An antibody Fv against a polymerase nucleotidyl transferase domain-containing protein from Aminivibrio

The Fv covers a largely helical surface where exposed hydrophobic side chains lie among acidic ones, bordered by a loop and a short stretch of strand. The target is a polymerase nucleotidyl transferase domain-containing protein from Aminivibrio, and the sequence shown may be a single domain of it. All structures and binding outcomes here come from computation, not from experiment.

Target sequence: MTAQRPVEDKKTIFATLETVRNDLSTLGVVSIGLFGSFARGEQNDESDVDLLVEFEEEKRTFDNFMDLAFLLESLFGRKVEIITPEAMSPYILPTVLKEVELFHVAA

Starting Fv: VH: QVQLQQPGAELVKPGASVKLSCKASGYGADIHRMHWVKQRPGRGLEWIGRINSDIDLIAYNEKFKSKATLTVDKPSSTAYMALSSLTSADSAVYYCARFDYSFDESKDYWGQGTTLTVSS VL: QAVVTQESALTTSPGETVTLTCRSSTGFDSIYYFINWVQEKPDHLFTGLIGGNNNRVPGVPARFSGSLIGDKAALTITGGQTEDEAIYFCALGTYRYMVFGGGTKLTVL

This is the structural model for those sequences.
């Protein structure tokens, strides 16, 4: 696997996601929501990429989760923190949803 | 039922390469994903890696990434693992396995293993 | 990288409850980690028992259950049978690795 320069901002993150739409669809990804420091423009060289990911119900599997994480870390050159809406605290999710910027896999 | 079929044995010489096969069959069989596992007597199990050929993604255990190469041939429903530069340490039983673990449901399927003997 | 540790051997009797444990050097408090349990019987016969920490594989007897407690995972066999004599491996799954424990040889006397 070839090392990538770390993505520097959310514009680059969304452009990168665009290049792998078909792979995301194959893994059953419905949407990817960017939140955290990259969504707020507060990222630095040490920042992880925080993602809220919705899978198709039958595709919400360990292997698809692992493949998605591995794929995106290789593309972004950064650690990726992936969580599903189902796994997020109901007390935190509304706050995340207010800042989240969504990438929809189907156009 | 998914079934994974492997040859029972392979005999090869040191320094050679070998390509181990794992054929998937049965209802719901999906060959684009496969895990490979090594077992030596008294040494337990070692995960070698996994492949998802639909998205060209392969993850290797670091110990094996210069030793093993994983591929899939979808028309024949066969996954392959090639092992290079064989030594006696590569003598082991090698399994292919499917681990279809969802957060709500788990399925797994194991091949019966191929015994690889590396001998002069 | 995690190191996964299991008891090397345990002995039980038919009808008794036995618990096998599995520990990770990195713990199990991340959503990226899960534990699977696999049974090996003679002639390299592997059968998955538990996936996703506690999800019994279809066809596995109800006497097998999995659980997580802190930095431990447990496989509990409630009312063990003589055919449960086998080697049991736990496997820690992460997004990059699957790491197997050394296996526990269960003897049923």

Residues are numbered sequentially along each chain, not by an antibody numbering scheme. Binder residues are marked heavy-chain or light-chain, and all others belong to the target. In the starting model, heavy-chain CDR-H1 and CDR-H2 meet D63, N64 and D67, with CDR-H2 extending to D23, T26, L27 and F70. CDR-H3 runs along R60 to F62, while the light chain covers F62, F65, M66, A69, F70, E73 and the strand around E81. Each variant is made from, and compared with, the baseline, meaning the best design so far.

(1) The short version for I to H at heavy-chain position 55 with R to L at light-chain position 96: likely worse binding. Heavy-chain I55 rests against D23, T26 and L27. Histidine keeps D23 and T26 and hydrogen-bonds to D23, but loses L27. Light-chain R96 lies against F70 and forms a salt bridge with E73, whereas leucine only grazes M66 and E73. Heavy-chain R50 gains a hydrogen bond to the M66 backbone. A polar ring may suit the L27 patch less well than an aliphatic group, but the effects of the two substitutions cannot be separated. Neither is retained.

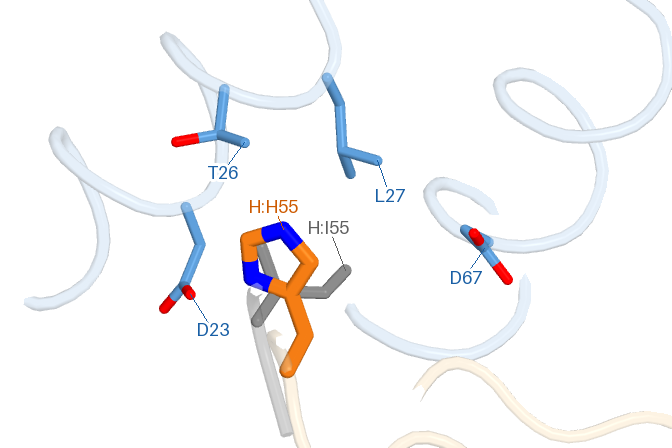
Heavy-chain I to H at position 55, with the old side chain in gray, the new one in orange and target residues D23, T26, L27 and D67 in blue. In every panel, a dashed line is a polar contact in that particular model; only those that persist from model to model count as bonds in the text.

(2) Predicted binding affinity following R to W at heavy-chain position 50 turns out lower. The arginine touches M66 and pairs with the carboxylate of D67. Tryptophan lies against D67 and F70 without a salt bridge, and heavy-chain R33 loses its hydrogen bond to N64. One plausible reading is that a broad, rigid indole fits this site poorly, so that its new contact with F70 does not make up for the disturbance. The baseline keeps arginine.

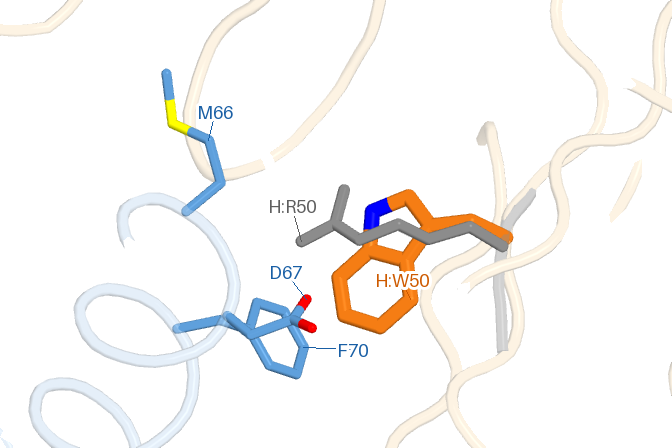
Heavy-chain R to W at position 50, shown with M66, D67 and F70.

(3) After R to V at heavy-chain position 50 and R to M at light-chain position 96, the modelled affinity for the target is lower. The valine makes no persistent contact, giving up both M66 and the salt bridge with D67. The methionine still lies against F70 but cannot form a salt bridge with E73. Heavy-chain R33 acquires one with D63. Valine may be too short to fill its site, or removing both positive charges may be costly on an acidic surface. Both substitutions are discarded.

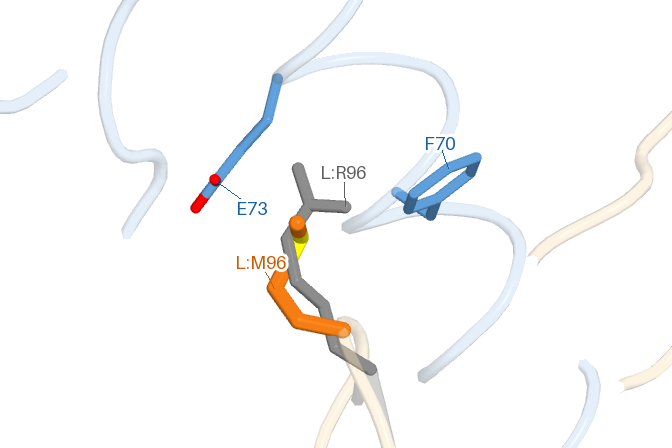
Light-chain R to M at position 96, shown with F70 and E73.

(4) The short version for I to V at heavy-chain position 55: likely no change in binding. Valine is one carbon smaller but is likewise branched and nonpolar, and it meets D23, T26 and L27 just as isoleucine does. The extra carbon therefore appears dispensable. With no gain, isoleucine stays.

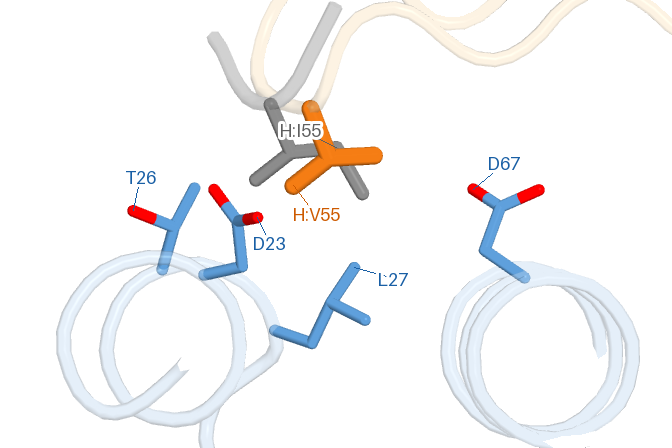
Heavy-chain I to V at position 55, shown with D23, T26, L27 and D67.

(5) Computed affinity following D to N at heavy-chain position 104 turns out essentially unchanged. The aspartate only brushes R60, while the neutral asparagine hydrogen-bonds to E57. At the rim of an interface such a bond competes with water, which may explain why it brings no net benefit. The substitution is not carried forward.

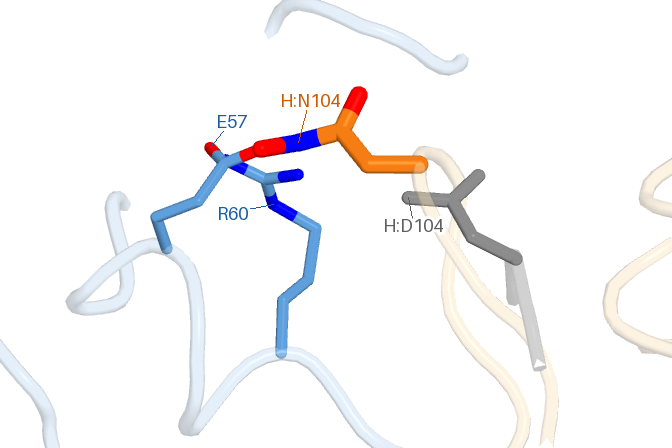
Heavy-chain D to N at position 104, shown with E57 and R60.

(6) After F to N at heavy-chain position 99 and T to D at light-chain position 94, the predicted affinity is about the same. Heavy-chain position 99 has only marginal contact with D63, as either phenylalanine or asparagine. Light-chain T94 grazes F62 and M66, and the aspartate grazes M66 alone. Neither position engages the target closely, which probably explains why such large changes in chemistry are tolerated together. The baseline is unchanged.

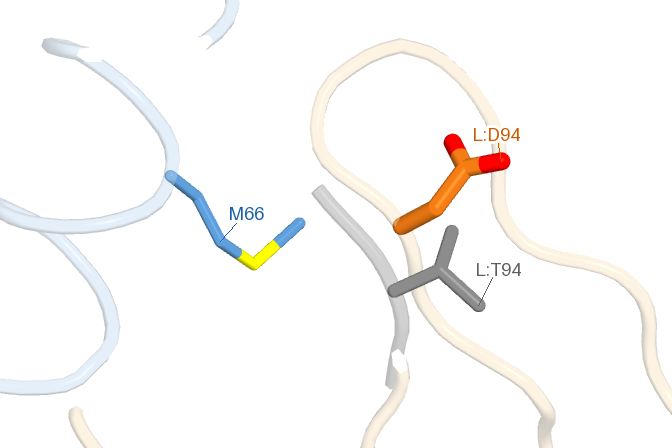
Light-chain T to D at position 94, shown with M66.

(7) The short version for Y to F at light-chain position 95: likely no difference in binding. Tyrosine contacts M66, A69 and E73 and hydrogen-bonds to E73. Without the hydroxyl, the ring loses that bond and settles against F65, A69 and I82, while heavy-chain W47 comes into contact with M66. The new nonpolar contacts may offset the lost polar one. Tyrosine remains in the baseline.

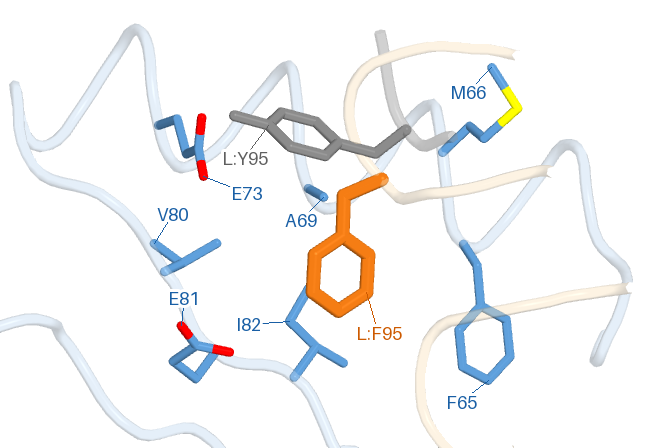
Light-chain Y to F at position 95, shown with F65, M66, A69, E73 and the strand from V80 to I82.

(8) Predicted affinity following I to V at heavy-chain position 58 and S to A at light-chain position 30 turns out higher. Heavy-chain position 58 only skims F70 before and after, and light-chain position 30 has no lasting target contact in either form. The contacts do not explain the gain. An indirect effect on the shape of CDR-H2 or CDR-L1 is possible, but neither substitution can be credited alone. Both enter the new baseline.

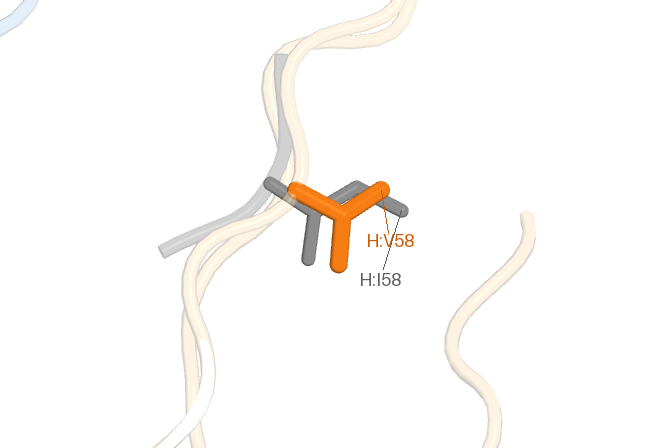
Heavy-chain I to V at position 58, with no target residue near enough to be drawn.

(9) After F to L at heavy-chain position 103, the affinity for the target is expected to be lower. In the current baseline this phenylalanine lies against F62. Leucine loses that contact and only brushes R60, although light-chain Y95 gains a contact with F65. The result suggests that F62 is better served by the reach and flat face of an aromatic ring than by a smaller aliphatic group. Phenylalanine is kept.

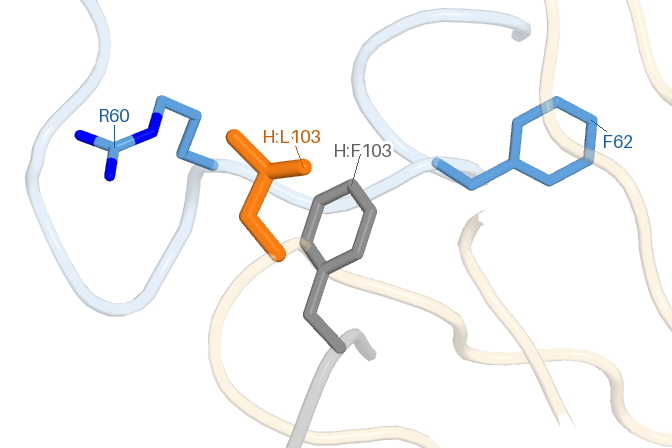
Heavy-chain F to L at position 103, shown with R60 and F62.

(10) The short version for N to G at light-chain position 55: binding likely stays as it is. This CDR-L2 position makes no consistent contact with the target as either residue. Removing the side chain thus sacrifices no interaction, and any added backbone flexibility appears inconsequential. The substitution is not adopted.

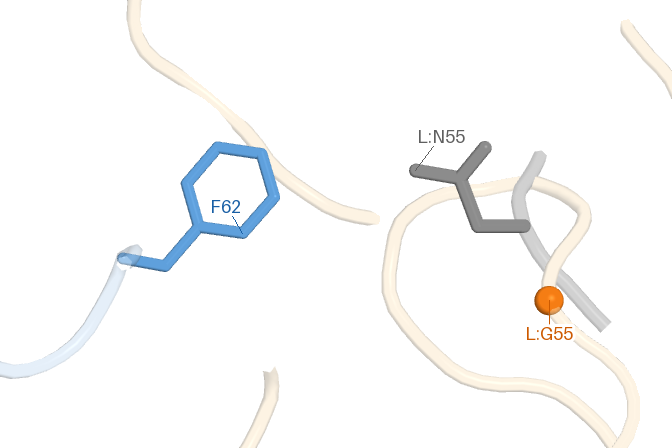
Light-chain N to G at position 55, shown with F62.

(11) Modelled affinity following Y to H at light-chain position 95 turns out higher. The baseline tyrosine contacts M66, A69, F70 and E73 and hydrogen-bonds to E73. Histidine preserves all of these interactions, and heavy-chain S102 picks up a contact with T61. Because the partners at position 95 are the same, they do not directly account for the improvement. The compact imidazole may fit the helix face more comfortably while still reaching the carboxylate, which the phenylalanine of variant 7 cannot hydrogen-bond to. Histidine joins the baseline.

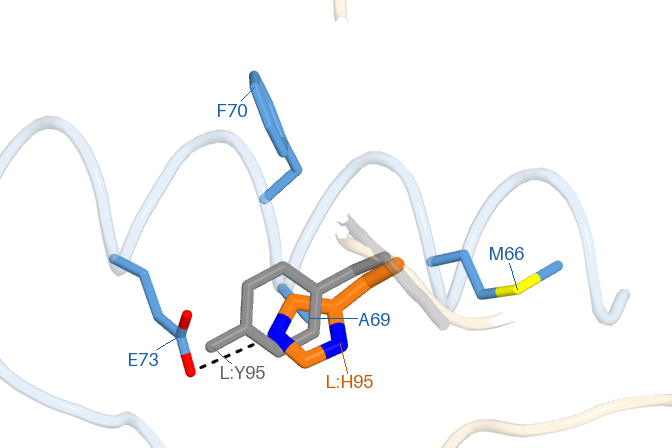
Light-chain Y to H at position 95, shown with M66, A69, F70 and E73.

(12) After Y to N at heavy-chain position 101, the predicted affinity is higher. Tyrosine touches F62, forms a backbone-to-backbone hydrogen bond with it, and has a further backbone-mediated bond to D63. Asparagine retains these and adds a backbone-to-backbone bond with D63. The position seems to act mainly through its main chain, and a smaller side chain may let CDR-H3 align more closely with the start of the target helix. Asparagine is carried forward.

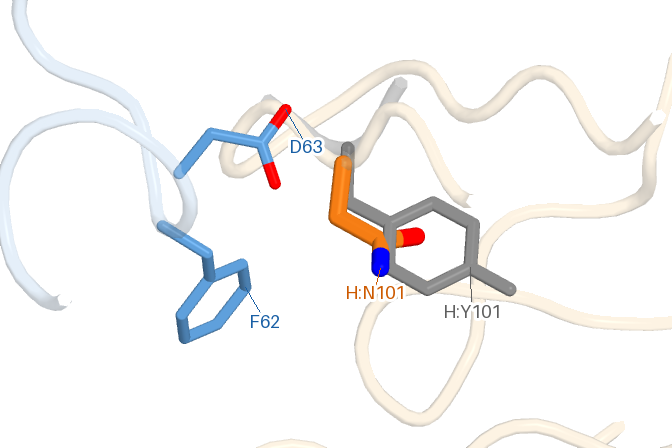
Heavy-chain Y to N at position 101, shown with F62 and D63.

(13) The short version for R to L at heavy-chain position 50: likely no change in affinity. The salt bridge with D67 gives way to a nonpolar contact with F70. Heavy-chain R33 gains a salt bridge with D63 and closer contact with D67 but loses its hydrogen bond to N64, and light-chain I31 reaches A87. Heavy-chain L57 loses L71, and light-chain H95 loses M66. These shifts appear to balance, so the salt bridge from position 50 is not essential in this baseline. Side-chain size and shape may better explain variants 2 and 3, although those were made on an earlier baseline. Arginine is retained.

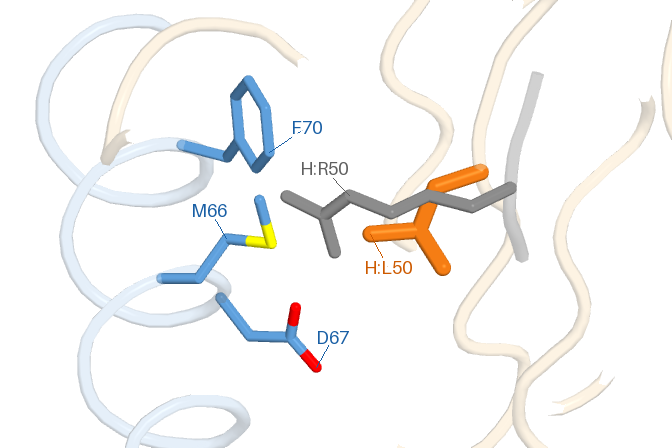
Heavy-chain R to L at position 50, shown with M66, D67 and F70.

(14) Computed affinity following Y to S at light-chain position 33 turns out about equal to that of the baseline. The tyrosine only skirts F62 and M66, and serine keeps a faint contact with M66. Unlike heavy-chain F103, this aromatic residue seems too loosely engaged for its ring to matter. The baseline stands.

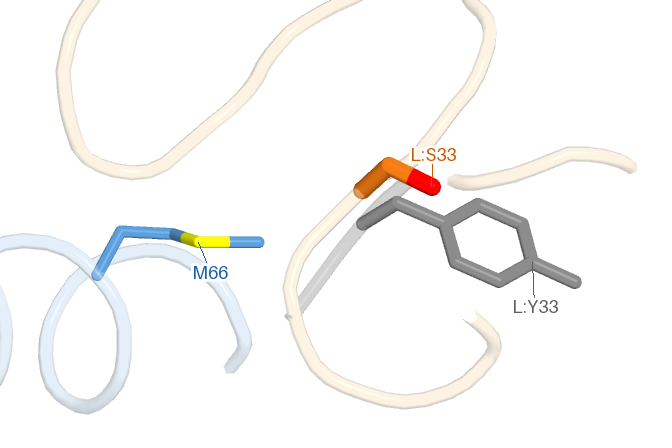
Light-chain Y to S at position 33, shown with M66.

(15) After R to S at light-chain position 96, the expected affinity is much the same. Arginine forms a salt bridge with E73 but also sits near the like charge of K79. Serine has neither interaction and lies against F70. Light-chain I31 gains a contact with E81, while light-chain Y32 loses its packing against I82. Attraction and repulsion may roughly cancel for the arginine, so loss of its salt bridge alone is unlikely to explain variants 1 and 3. Serine is not adopted.

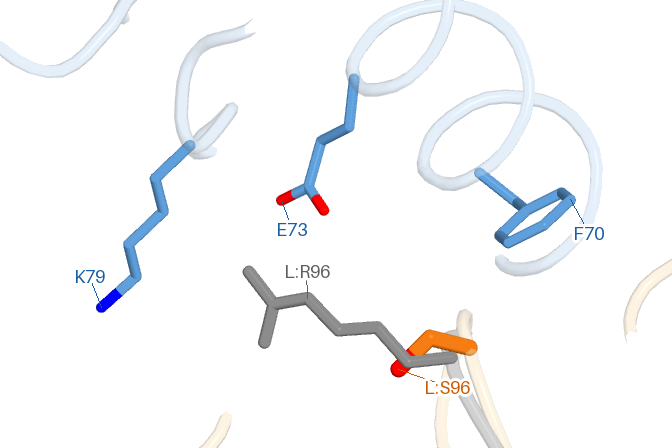
Light-chain R to S at position 96, shown with F70, E73 and K79.

The best design overall is variant 12. It carries I to V at position 58 and Y to N at position 101 in the heavy chain, and S to A at position 30 and Y to H at position 95 in the light chain. It is predicted to bind far better than the starting Fv, and its interface is modelled with confidence.

Final Fv: VH: QVQLQQPGAELVKPGASVKLSCKASGYGADIHRMHWVKQRPGRGLEWIGRINSDIDLVAYNEKFKSKATLTVDKPSSTAYMALSSLTSADSAVYYCARFDNSFDESKDYWGQGTTLTVSS VL: QAVVTQESALTTSPGETVTLTCRSSTGFDAIYYFINWVQEKPDHLFTGLIGGNNNRVPGVPARFSGSLIGDKAALTITGGQTEDEAIYFCALGTHRYMVFGGGTKLTVL

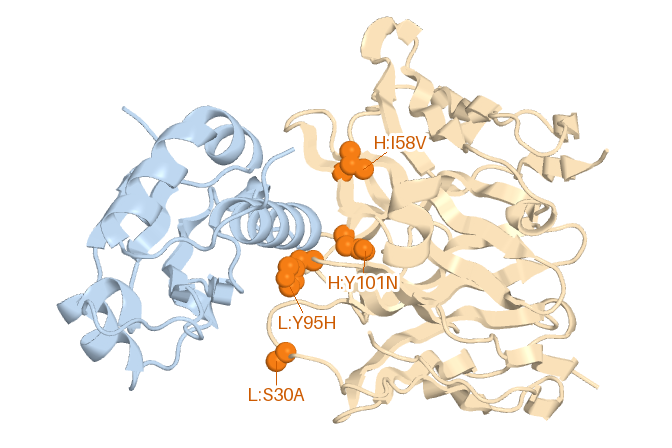
The complete final complex, with the target in pale blue, the Fv in pale orange and the side chains that differ from the start as orange spheres.

For this target, the predictions favor aromatic cover of the exposed hydrophobic residues: heavy-chain F103 against F62, light-chain F34 against F62 and M66, and light-chain Y32 against F65 and I82. They prefer a compact, hydrogen-bonding ring at light-chain position 95, facing M66, A69 and E73, and asparagine over tyrosine at heavy-chain position 101, where the backbone pairs with F62 and D63. A branched aliphatic residue at heavy-chain position 55 suits D23, T26 and L27. Heavy-chain R33 and N52 supply polar partners for D67, and heavy-chain L57 covers F70 and L71, although these residues, like light-chain Y32 and F34, are never varied. The arginines at heavy-chain position 50 and light-chain position 96 can each be replaced singly, by leucine and serine respectively, with little predicted effect. The predictions argue against tryptophan at heavy-chain position 50, leucine at heavy-chain position 103, and pairing either histidine at heavy-chain position 55 or valine at heavy-chain position 50 with the nonpolar replacements tried for light-chain R96.